Biochemist: What are we starting from?

Structural biologist: A 123-residue nanobody against an asparagine synthetase B family protein from Bacillus cereus, possibly just one domain of it. The structures and binding effects are all computed estimates, and only experiments could confirm them.

Biochemist: Here is the target: MCGIAGWIDWSKDLSHEQETLKKMTDAIIHRGPDAEGHWFSKRAALGHRRLIVIDPEGGLQPMLYKDGNDTIGLTFNGEIYNYQELRKELEEKGHKFQTKSDTEVLLHAYLEWQEDCVQHLNGIFAFGIWDERFGKLMLGRDHLGVKPLFFAQRGSAILFGSELKVLLSHPFVDAEVDKEGLSEI

And the starting nanobody: QVQLVESGGGLVQAGGSLRLSCAASGSLYSVTYTGWYRQAPGKERELVAAIDDDGSTEYADSVKGRFTISRDNAKNTVYLQMNSLKPEDTAVYYCNFIDTSRRGLVIDGNNYWGKGTPVTVSS

Modelled complex:
Amino acid sequence: MCGIAGWIDWSKDLSHEQETLKKMTDAIIHRGPDAEGHWFSKRAALGHRRLIVIDPEGGLQPMLYKDGNDTIGLTFNGEIYNYQELRKELEEKGHKFQTKSDTEVLLHAYLEWQEDCVQHLNGIFAFGIWDERFGKLMLGRDHLGVKPLFFAQRGSAILFGSELKVLLSHPFVDAEVDKEGLSEI
Amino acid sequence: QVQLVESGGGLVQAGGSLRLSCAASGSLYSVTYTGWYRQAPGKERELVAAIDDDGSTEYADSVKGRFTISRDNAKNTVYLQMNSLKPEDTAVYYCNFIDTSRRGLVIDGNNYWGKGTPVTVSS
Repeated sequence: MCGIAGWIDWSKDLSHEQETLKKMTDAIIHRGPDAEGHWFSKRAALGHRRLIVIDPEGGLQPMLYKDGNDTIGLTFNGEIYNYQELRKELEEKGHKFQTKSDTEVLLHAYLEWQEDCVQHLNGIFAFGIWDERFGKLMLGRDHLGVKPLFFAQRGSAILFGSELKVLLSHPFVDAEVDKEGLSEI
Repeated sequence: QVQLVESGGGLVQAGGSLRLSCAASGSLYSVTYTGWYRQAPGKERELVAAIDDDGSTEYADSVKGRFTISRDNAKNTVYLQMNSLKPEDTAVYYCNFIDTSRRGLVIDGNNYWGKGTPVTVSS
């Protein structure tokens, strides 16, 4: 069991918001007590909680792809069942992989197909991608709804997480006033 | 594709007024946050005013009481009424739209910027 957390703000510099992201990932420590990953961009803070016993060689998350001076960051909870088929297709299209992880296959599927990448996936998943090249956020969830994903929009910010507690840990979310603005995907 | 076009800038004397408009064209889903930023030569772009989809507003301290933001959702247009202008308000003004779309189980958040409209306030 793993968990994801994210905070995007198109108007605020998040590169120094370690305390806030830590609270968000701590809210889901039970989903992944073994490991925690954080990634900060100017407009994004992505987090991940990992249970290593289930995926000891799955690689670190958030997973990053460097495109010149821009980074694409992915935080992912799930399994992509057809990842070997997708990997072969993407290699034929010129993609090069550094790991054997299905997480990396999802990342390259995004690079190839952007928001249409979910049409190619067979699996159970919830994910968030921040794409510095375009200042773009993508959140995606499997149609069976096996992996949870919640989000809220507040002004220039979007918050997301595997559980509502991730969102409620953020100062932009007041549980008494904002409950109606919180959504499950 | 979405394009933002600012208008209403120009040269004005201190104490004068201008009204900026920014109209969005193209396919927008739900504009949840929109506003105005400005950038003076040699400085970073800074927030001037913003308005969300419930009408809540935010202003930079330097413009409070002088500037008023409003939006017309039917026209996808945001306005900035700038009164009592000062030479320190001289900058290129950019509009900004944050559009959040939902396509089934996919949420896409996109940030759009205009090309800017110059405002010069002479003393």

Numbering runs sequentially along each chain, with no antibody scheme. How does the binder sit?

Structural biologist: Its CDR3 runs alongside a target strand, with Leu105, Ile107 and Gly109 making backbone hydrogen bonds to the target's Arg141, Leu139 and Leu137. Binder residues Ile98 and Asn111 rest against the target's Trp10. From CDR1, Tyr33 lies on the target's Gly155 and Ser156, while Thr32 joins CDR3's Thr100 in hydrogen bonding to the target's Gln153.

Biochemist: Would D108V, in CDR3, be a gain or a loss for binding?

Structural biologist: A predicted gain. Asp108 puts a negative charge near the target's Glu115, whereas valine packs against Glu115 and Lys136. Relief of that repulsion probably helps, and valine also suits an extended backbone. The binder's Thr32 adds a hydrogen bond to the target's Gly155 backbone. This becomes the working design.

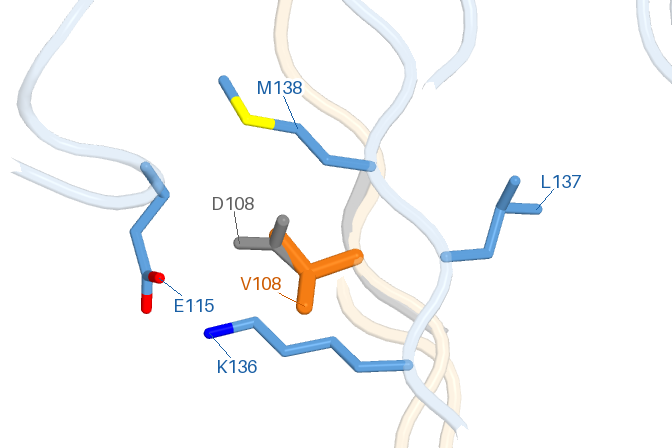
D108V beside Glu115 and Lys136, with the old side chain gray, the new one orange and target residues blue. Only one of the repeated predictions is pictured each time, with dashes for its possible hydrogen bonds; some don't hold up in repeat predictions, and the text doesn't count them.

Biochemist: I'd welcome your opinion on whether G109F/N111K pushes affinity up or down.

Structural biologist: Neither direction, the predictions suggest. Phe109 keeps glycine's backbone bond and adds packing on the target's Trp10, Leu137, Leu139, Phe151 and Ile158. Lys111 lies on Trp10, as asparagine does. CDR1 loses some contacts, but the pairing hides what each edit contributes. The working design stays.

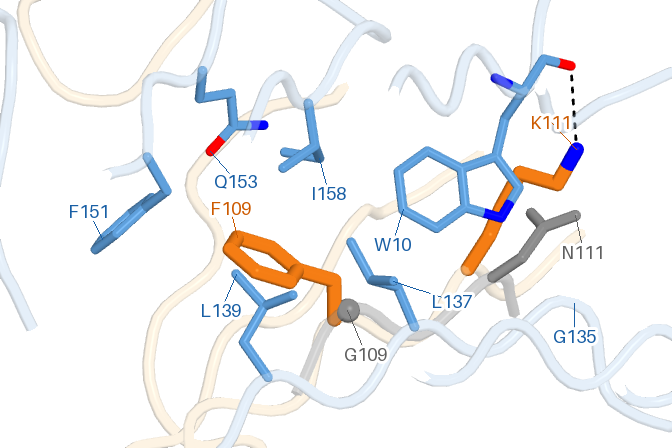
G109F/N111K with the target's Trp10, Leu137, Leu139, Phe151 and Ile158.

Biochemist: Would T100Y/R103Y, both in CDR3, hurt how the binder sticks?

Structural biologist: Yes, it's predicted to hurt. Tyr100 packs on the target's Trp10, Gln153 and Ile158, but threonine's hydrogen bond to Gln153 disappears, as does the one from the binder's Thr32. Arg103 only grazes the target's Glu115, and Tyr103 finds no lasting contact. The lost polar bonds may be the cost, though either edit could be responsible.

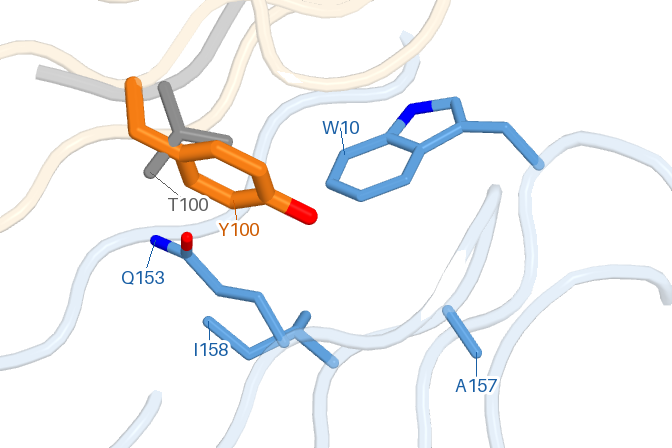
T100Y near the target's Trp10, Gln153 and Ile158.

Biochemist: Is R103G/V108N a gain or a loss?

Structural biologist: A large predicted loss. Asn108 merely brushes the target's Glu115 and Lys136, where valine packs, and Gly103 has no stable contact. Asparagine is less suited to a strand and glycine may loosen the loop, but I can't divide the blame.

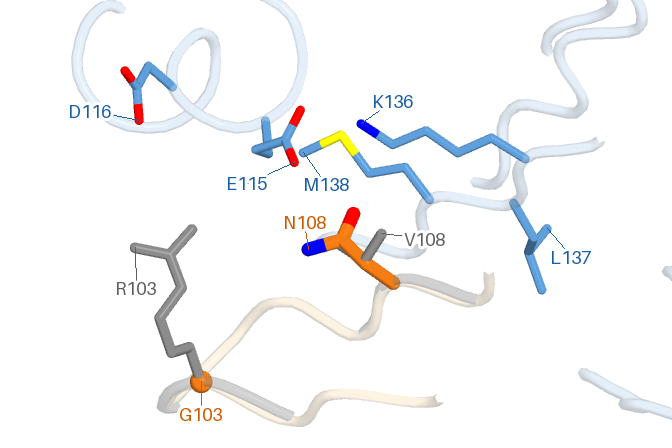
R103G/V108N with the target's Glu115, Asp116 and Lys136.

Biochemist: Does G109L/N111Y move affinity up or down?

Structural biologist: Neither, as modelled. Leu109 retains the backbone bond and packs on the target's Leu137 and Ile158. Tyr111 reaches beyond Trp10 to the target's Ile8 and Trp130, and hydrogen bonds to the Gly135 and Ser156 backbones. CDR1 again gives up contacts, which may offset those additions. Neither edit is kept.

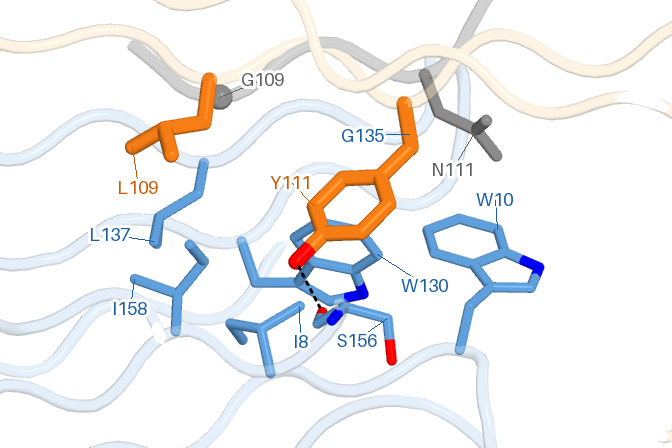
G109L/N111Y among the target's Ile8, Trp10, Trp130, Leu137 and Ile158.

Biochemist: Would Y33L/N111I hurt binding?

Structural biologist: No, the predictions show no real effect. Leu33 still covers the target's Gly155 and Ser156, though it lacks the contact that tyrosine makes with Ser11 in the working design. Ile111 takes over asparagine's place on the target's Trp10. Much the same surface is covered, and we keep the working design.

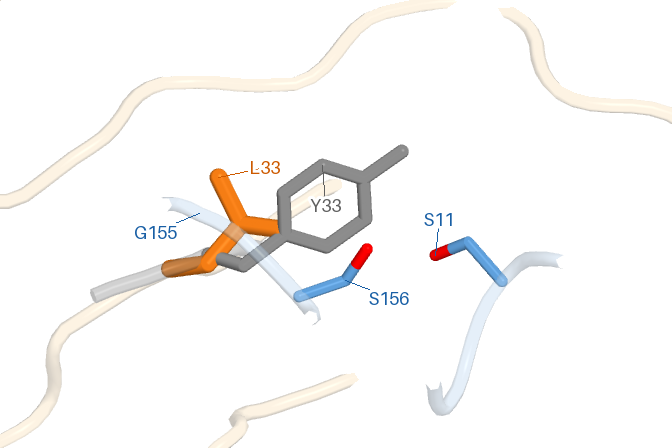
Y33L beside the target's Ser11, Gly155 and Ser156.

Biochemist: Would L105P be a gain or a loss?

Structural biologist: Neither one is predicted. Proline keeps the backbone bond to the target's Arg141 and the packing on Arg141 and His143, while losing leucine's contact with Ile185. Proline has no amide hydrogen, so that bond presumably uses the binder's carbonyl. Leucine stays for now.

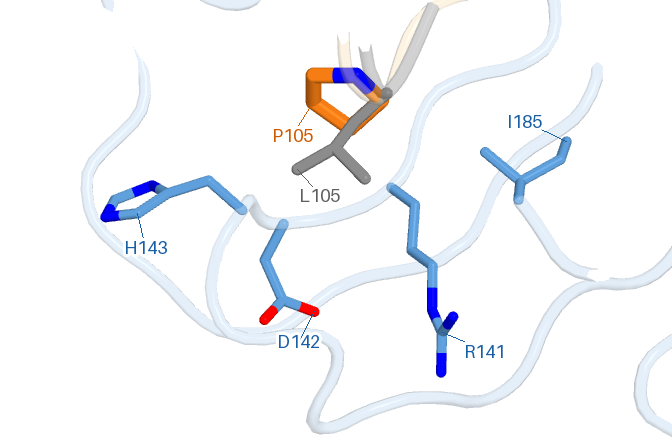
L105P near the target's Arg141, His143 and Ile185.

Biochemist: What's your view of I107P: up or down?

Structural biologist: Sharply down, by prediction. Ile107 bonds to the backbone of the target's Leu139 and packs on Leu139, Phe151 and Ile185. With proline, the binder can't be placed reliably, so there are no new contacts to describe. My inference is that a constrained residue lacking an amide hydrogen disrupts the middle of the strand pairing.

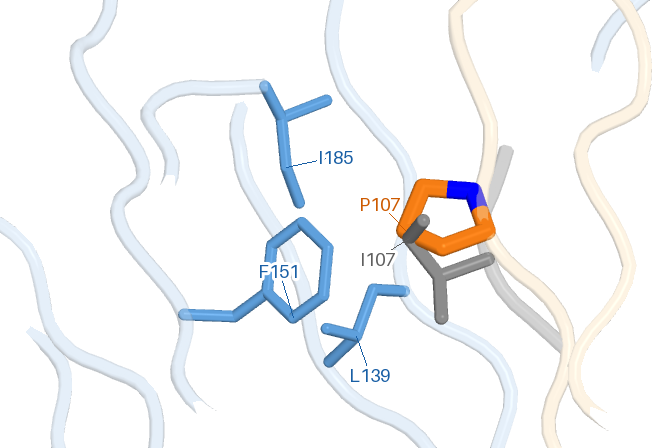
I107P with the target's Leu139, Phe151 and Ile185.

Biochemist: Would N111F hurt the binder's hold?

Structural biologist: Yes, it's expected to. Phenylalanine packs on the target's Trp10, as asparagine does, and gains no new partner. The binder's Thr32 loses its bond to the target's Gly155, and Tyr33 leaves Ser11. Those losses also occur in designs that hold level, so the contacts don't fully explain this.

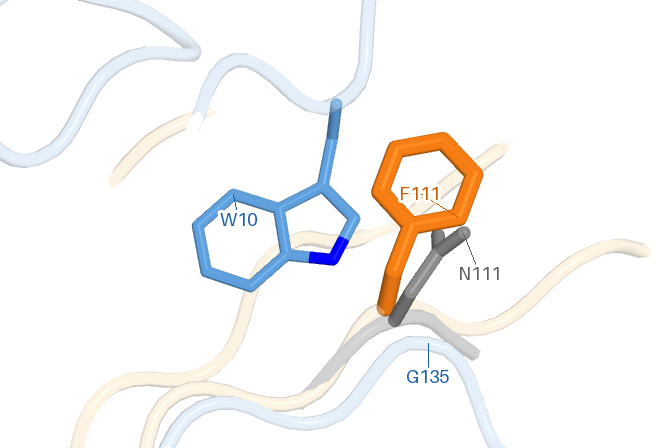
N111F beside the target's Trp10 and Gly135.

Biochemist: And G109F alone, gain or loss?

Structural biologist: A computed gain. Glycine offers just its backbone bond to the target's Leu137. Phenylalanine keeps it and nestles among Trp10, Leu137, Leu139, Phe151 and Ile158, and burying that hydrophobic patch probably outweighs the contacts CDR1 sheds. The binder's framework Tyr37 also meets the target's Ser11. This suggests N111K cancels the benefit in the earlier pair. Phe109 joins Val108 in the working design.

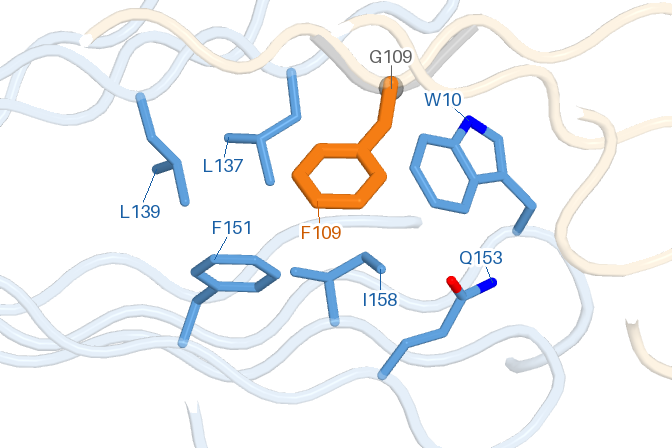
G109F among the target's Trp10, Leu137, Leu139, Phe151 and Ile158.

Biochemist: Do you expect L105Q to push affinity up or down?

Structural biologist: Neither way, going by the prediction. Glutamine preserves the backbone pairing with the target's Arg141, adds a hydrogen bond to that backbone, and packs on Arg141, Asp142 and His143 rather than reaching Ile185. The position seems to accept a polar side chain without rewarding it, so the edit isn't kept.

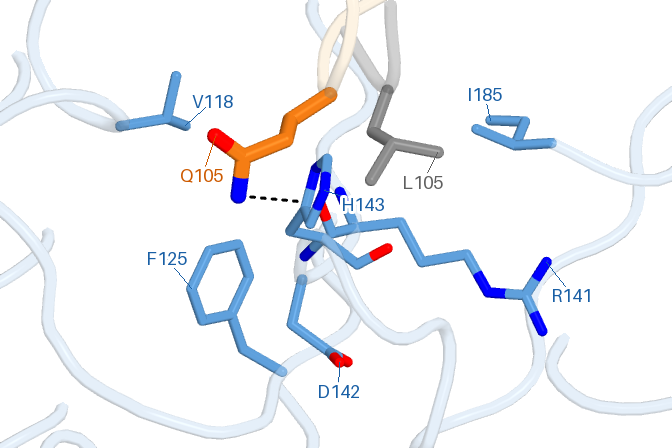
L105Q near the target's Arg141, Asp142, His143 and Ile185.

Biochemist: Would Y33I, in CDR1, hurt binding?

Structural biologist: Yes, it's predicted to hurt badly. Tyrosine covers the target's Gly155 and Ser156, whereas isoleucine shifts to Gln153 and Gly155. The binder's Leu105 also leaves the target's Ile185. Leucine at 33, in an earlier paired edit, keeps Ser156 and holds level, so isoleucine's branching next to the backbone may fit poorly here.

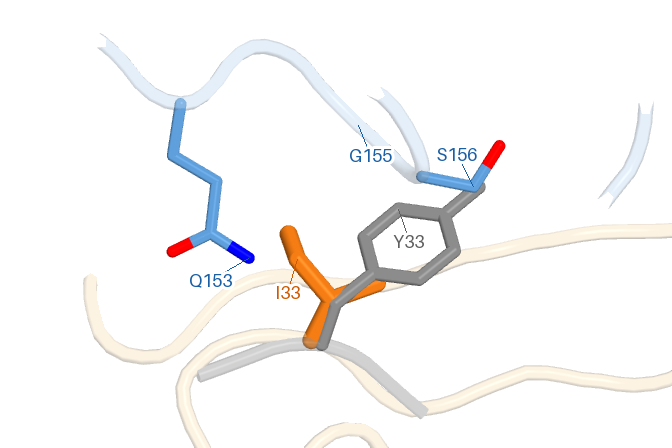
Y33I with the target's Gln153, Gly155 and Ser156.

Biochemist: Is V108T a gain or a loss for binding?

Structural biologist: Neither, in the predictions. Val108 now packs on the target's Glu115, Lys136 and Met138, and threonine retains only Lys136. Both are uncharged and beta-branched, unlike aspartate, which may matter more than the extent of packing. Valine remains.

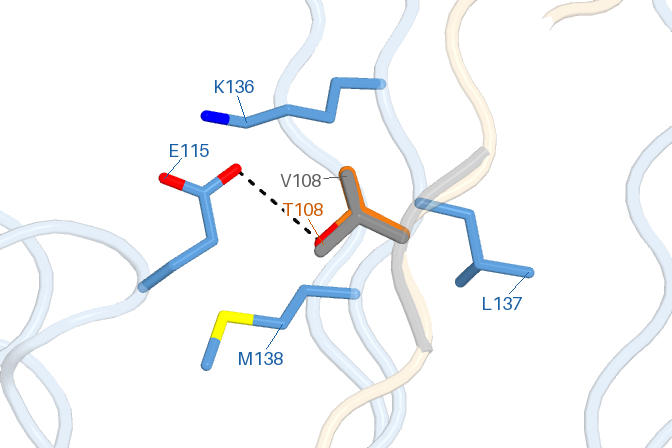
V108T beside the target's Glu115, Lys136 and Met138.

Biochemist: Where does L105F/N111G take affinity, up or down?

Structural biologist: Up, as modelled. Phe105 keeps the backbone bond to the target's Arg141 and packs on Arg141 and His143, without leucine's Ile185 contact. Gly111 trades packing on the target's Trp10 for a backbone bond to Gly135, and the binder's framework Trp113 bonds to the Trp10 backbone. The longer strand pairing may help, but Tyr111 makes that bond too without an overall gain, and neither edit appears alone. Both enter the working design.

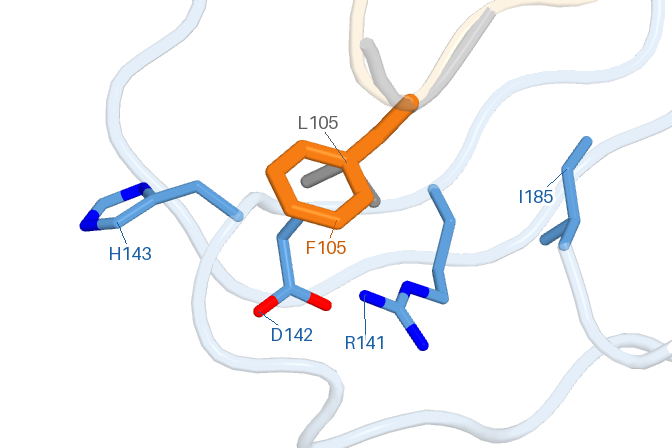
L105F near the target's Arg141, His143 and Ile185.

Biochemist: Would F105R/I107T hurt how it sticks?

Structural biologist: No, little change is predicted. Both backbone pairings survive. Arg105 adds hydrogen bonds to the backbones of the target's Asp142, His143 and Ile185, but brings its positive charge close to Arg141. Thr107 loses isoleucine's packing on the target's Leu139, Phe151 and Ile185. The gains and costs may cancel, and the working design stands.

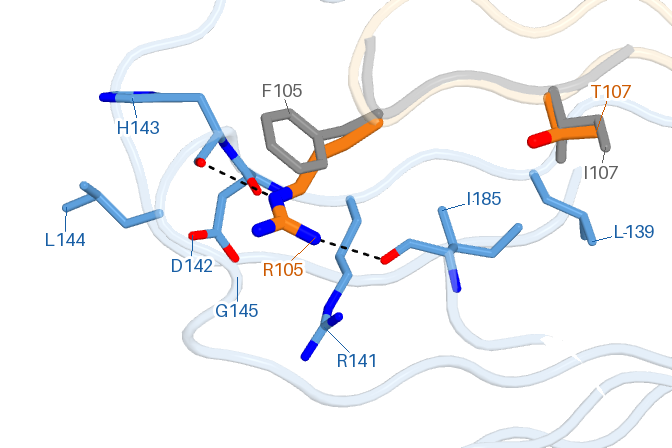
F105R/I107T with the target's Leu139, Arg141, Asp142, His143 and Ile185.

Biochemist: Would N110I be a gain or a loss?

Structural biologist: Neither is expected. Asparagine and isoleucine both lie against the target's Lys136, so the added hydrophobicity apparently finds nothing more to bury. Asn110 stays.

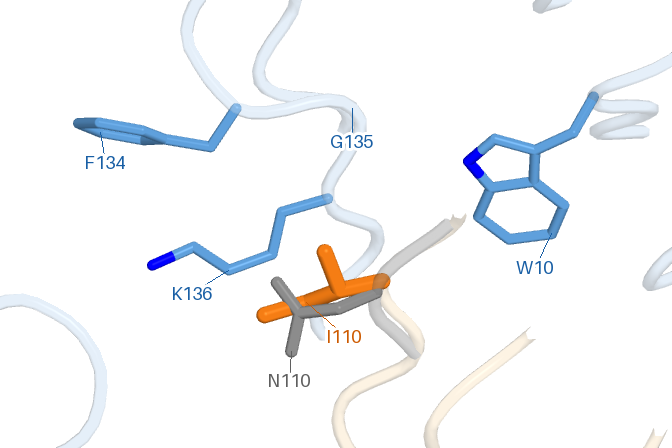
N110I beside the target's Lys136.

Biochemist: Which design is best overall?

Structural biologist: The one carrying L105F/D108V/G109F/N111G. It's predicted to bind far better than the starting design, with a confidently modelled interface.

Its sequence is: QVQLVESGGGLVQAGGSLRLSCAASGSLYSVTYTGWYRQAPGKERELVAAIDDDGSTEYADSVKGRFTISRDNAKNTVYLQMNSLKPEDTAVYYCNFIDTSRRGFVIVFNGYWGKGTPVTVSS

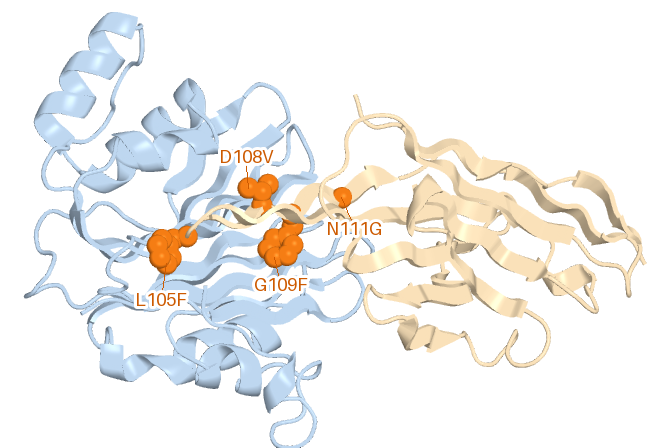
The whole final complex, with the target pale blue, the binder pale orange and the side chains that differ from the start as orange spheres.

Biochemist: So what does this target want from a binder?

Structural biologist: The predictions favor a CDR3 that pairs with its exposed strand, binder positions 105, 107, 109 and 111 bonding to the backbones of Arg141, Leu139, Leu137 and Gly135. They favor phenylalanine at 109, filling the hydrophobic patch around the target's Trp10 and Phe151, and an uncharged, beta-branched residue at 108. Ile107 packs on the same patch, although threonine passes when paired with Arg105. Position 105 is permissive, and the best design combines phenylalanine there with glycine at 111.

Around that core, they favor keeping tyrosine, or perhaps leucine, at 33 over the target's Gly155 and Ser156. The best design also has binder Thr32 bonding to the target's Gln153, and binder Arg103 forming a salt bridge with the target's Asp116. Both designs that replace Arg103 fare worse, though each carries another edit. The predictions argue against negative charge at 108 beside the target's Glu115, proline at 107, isoleucine at 33 and phenylalanine at 111.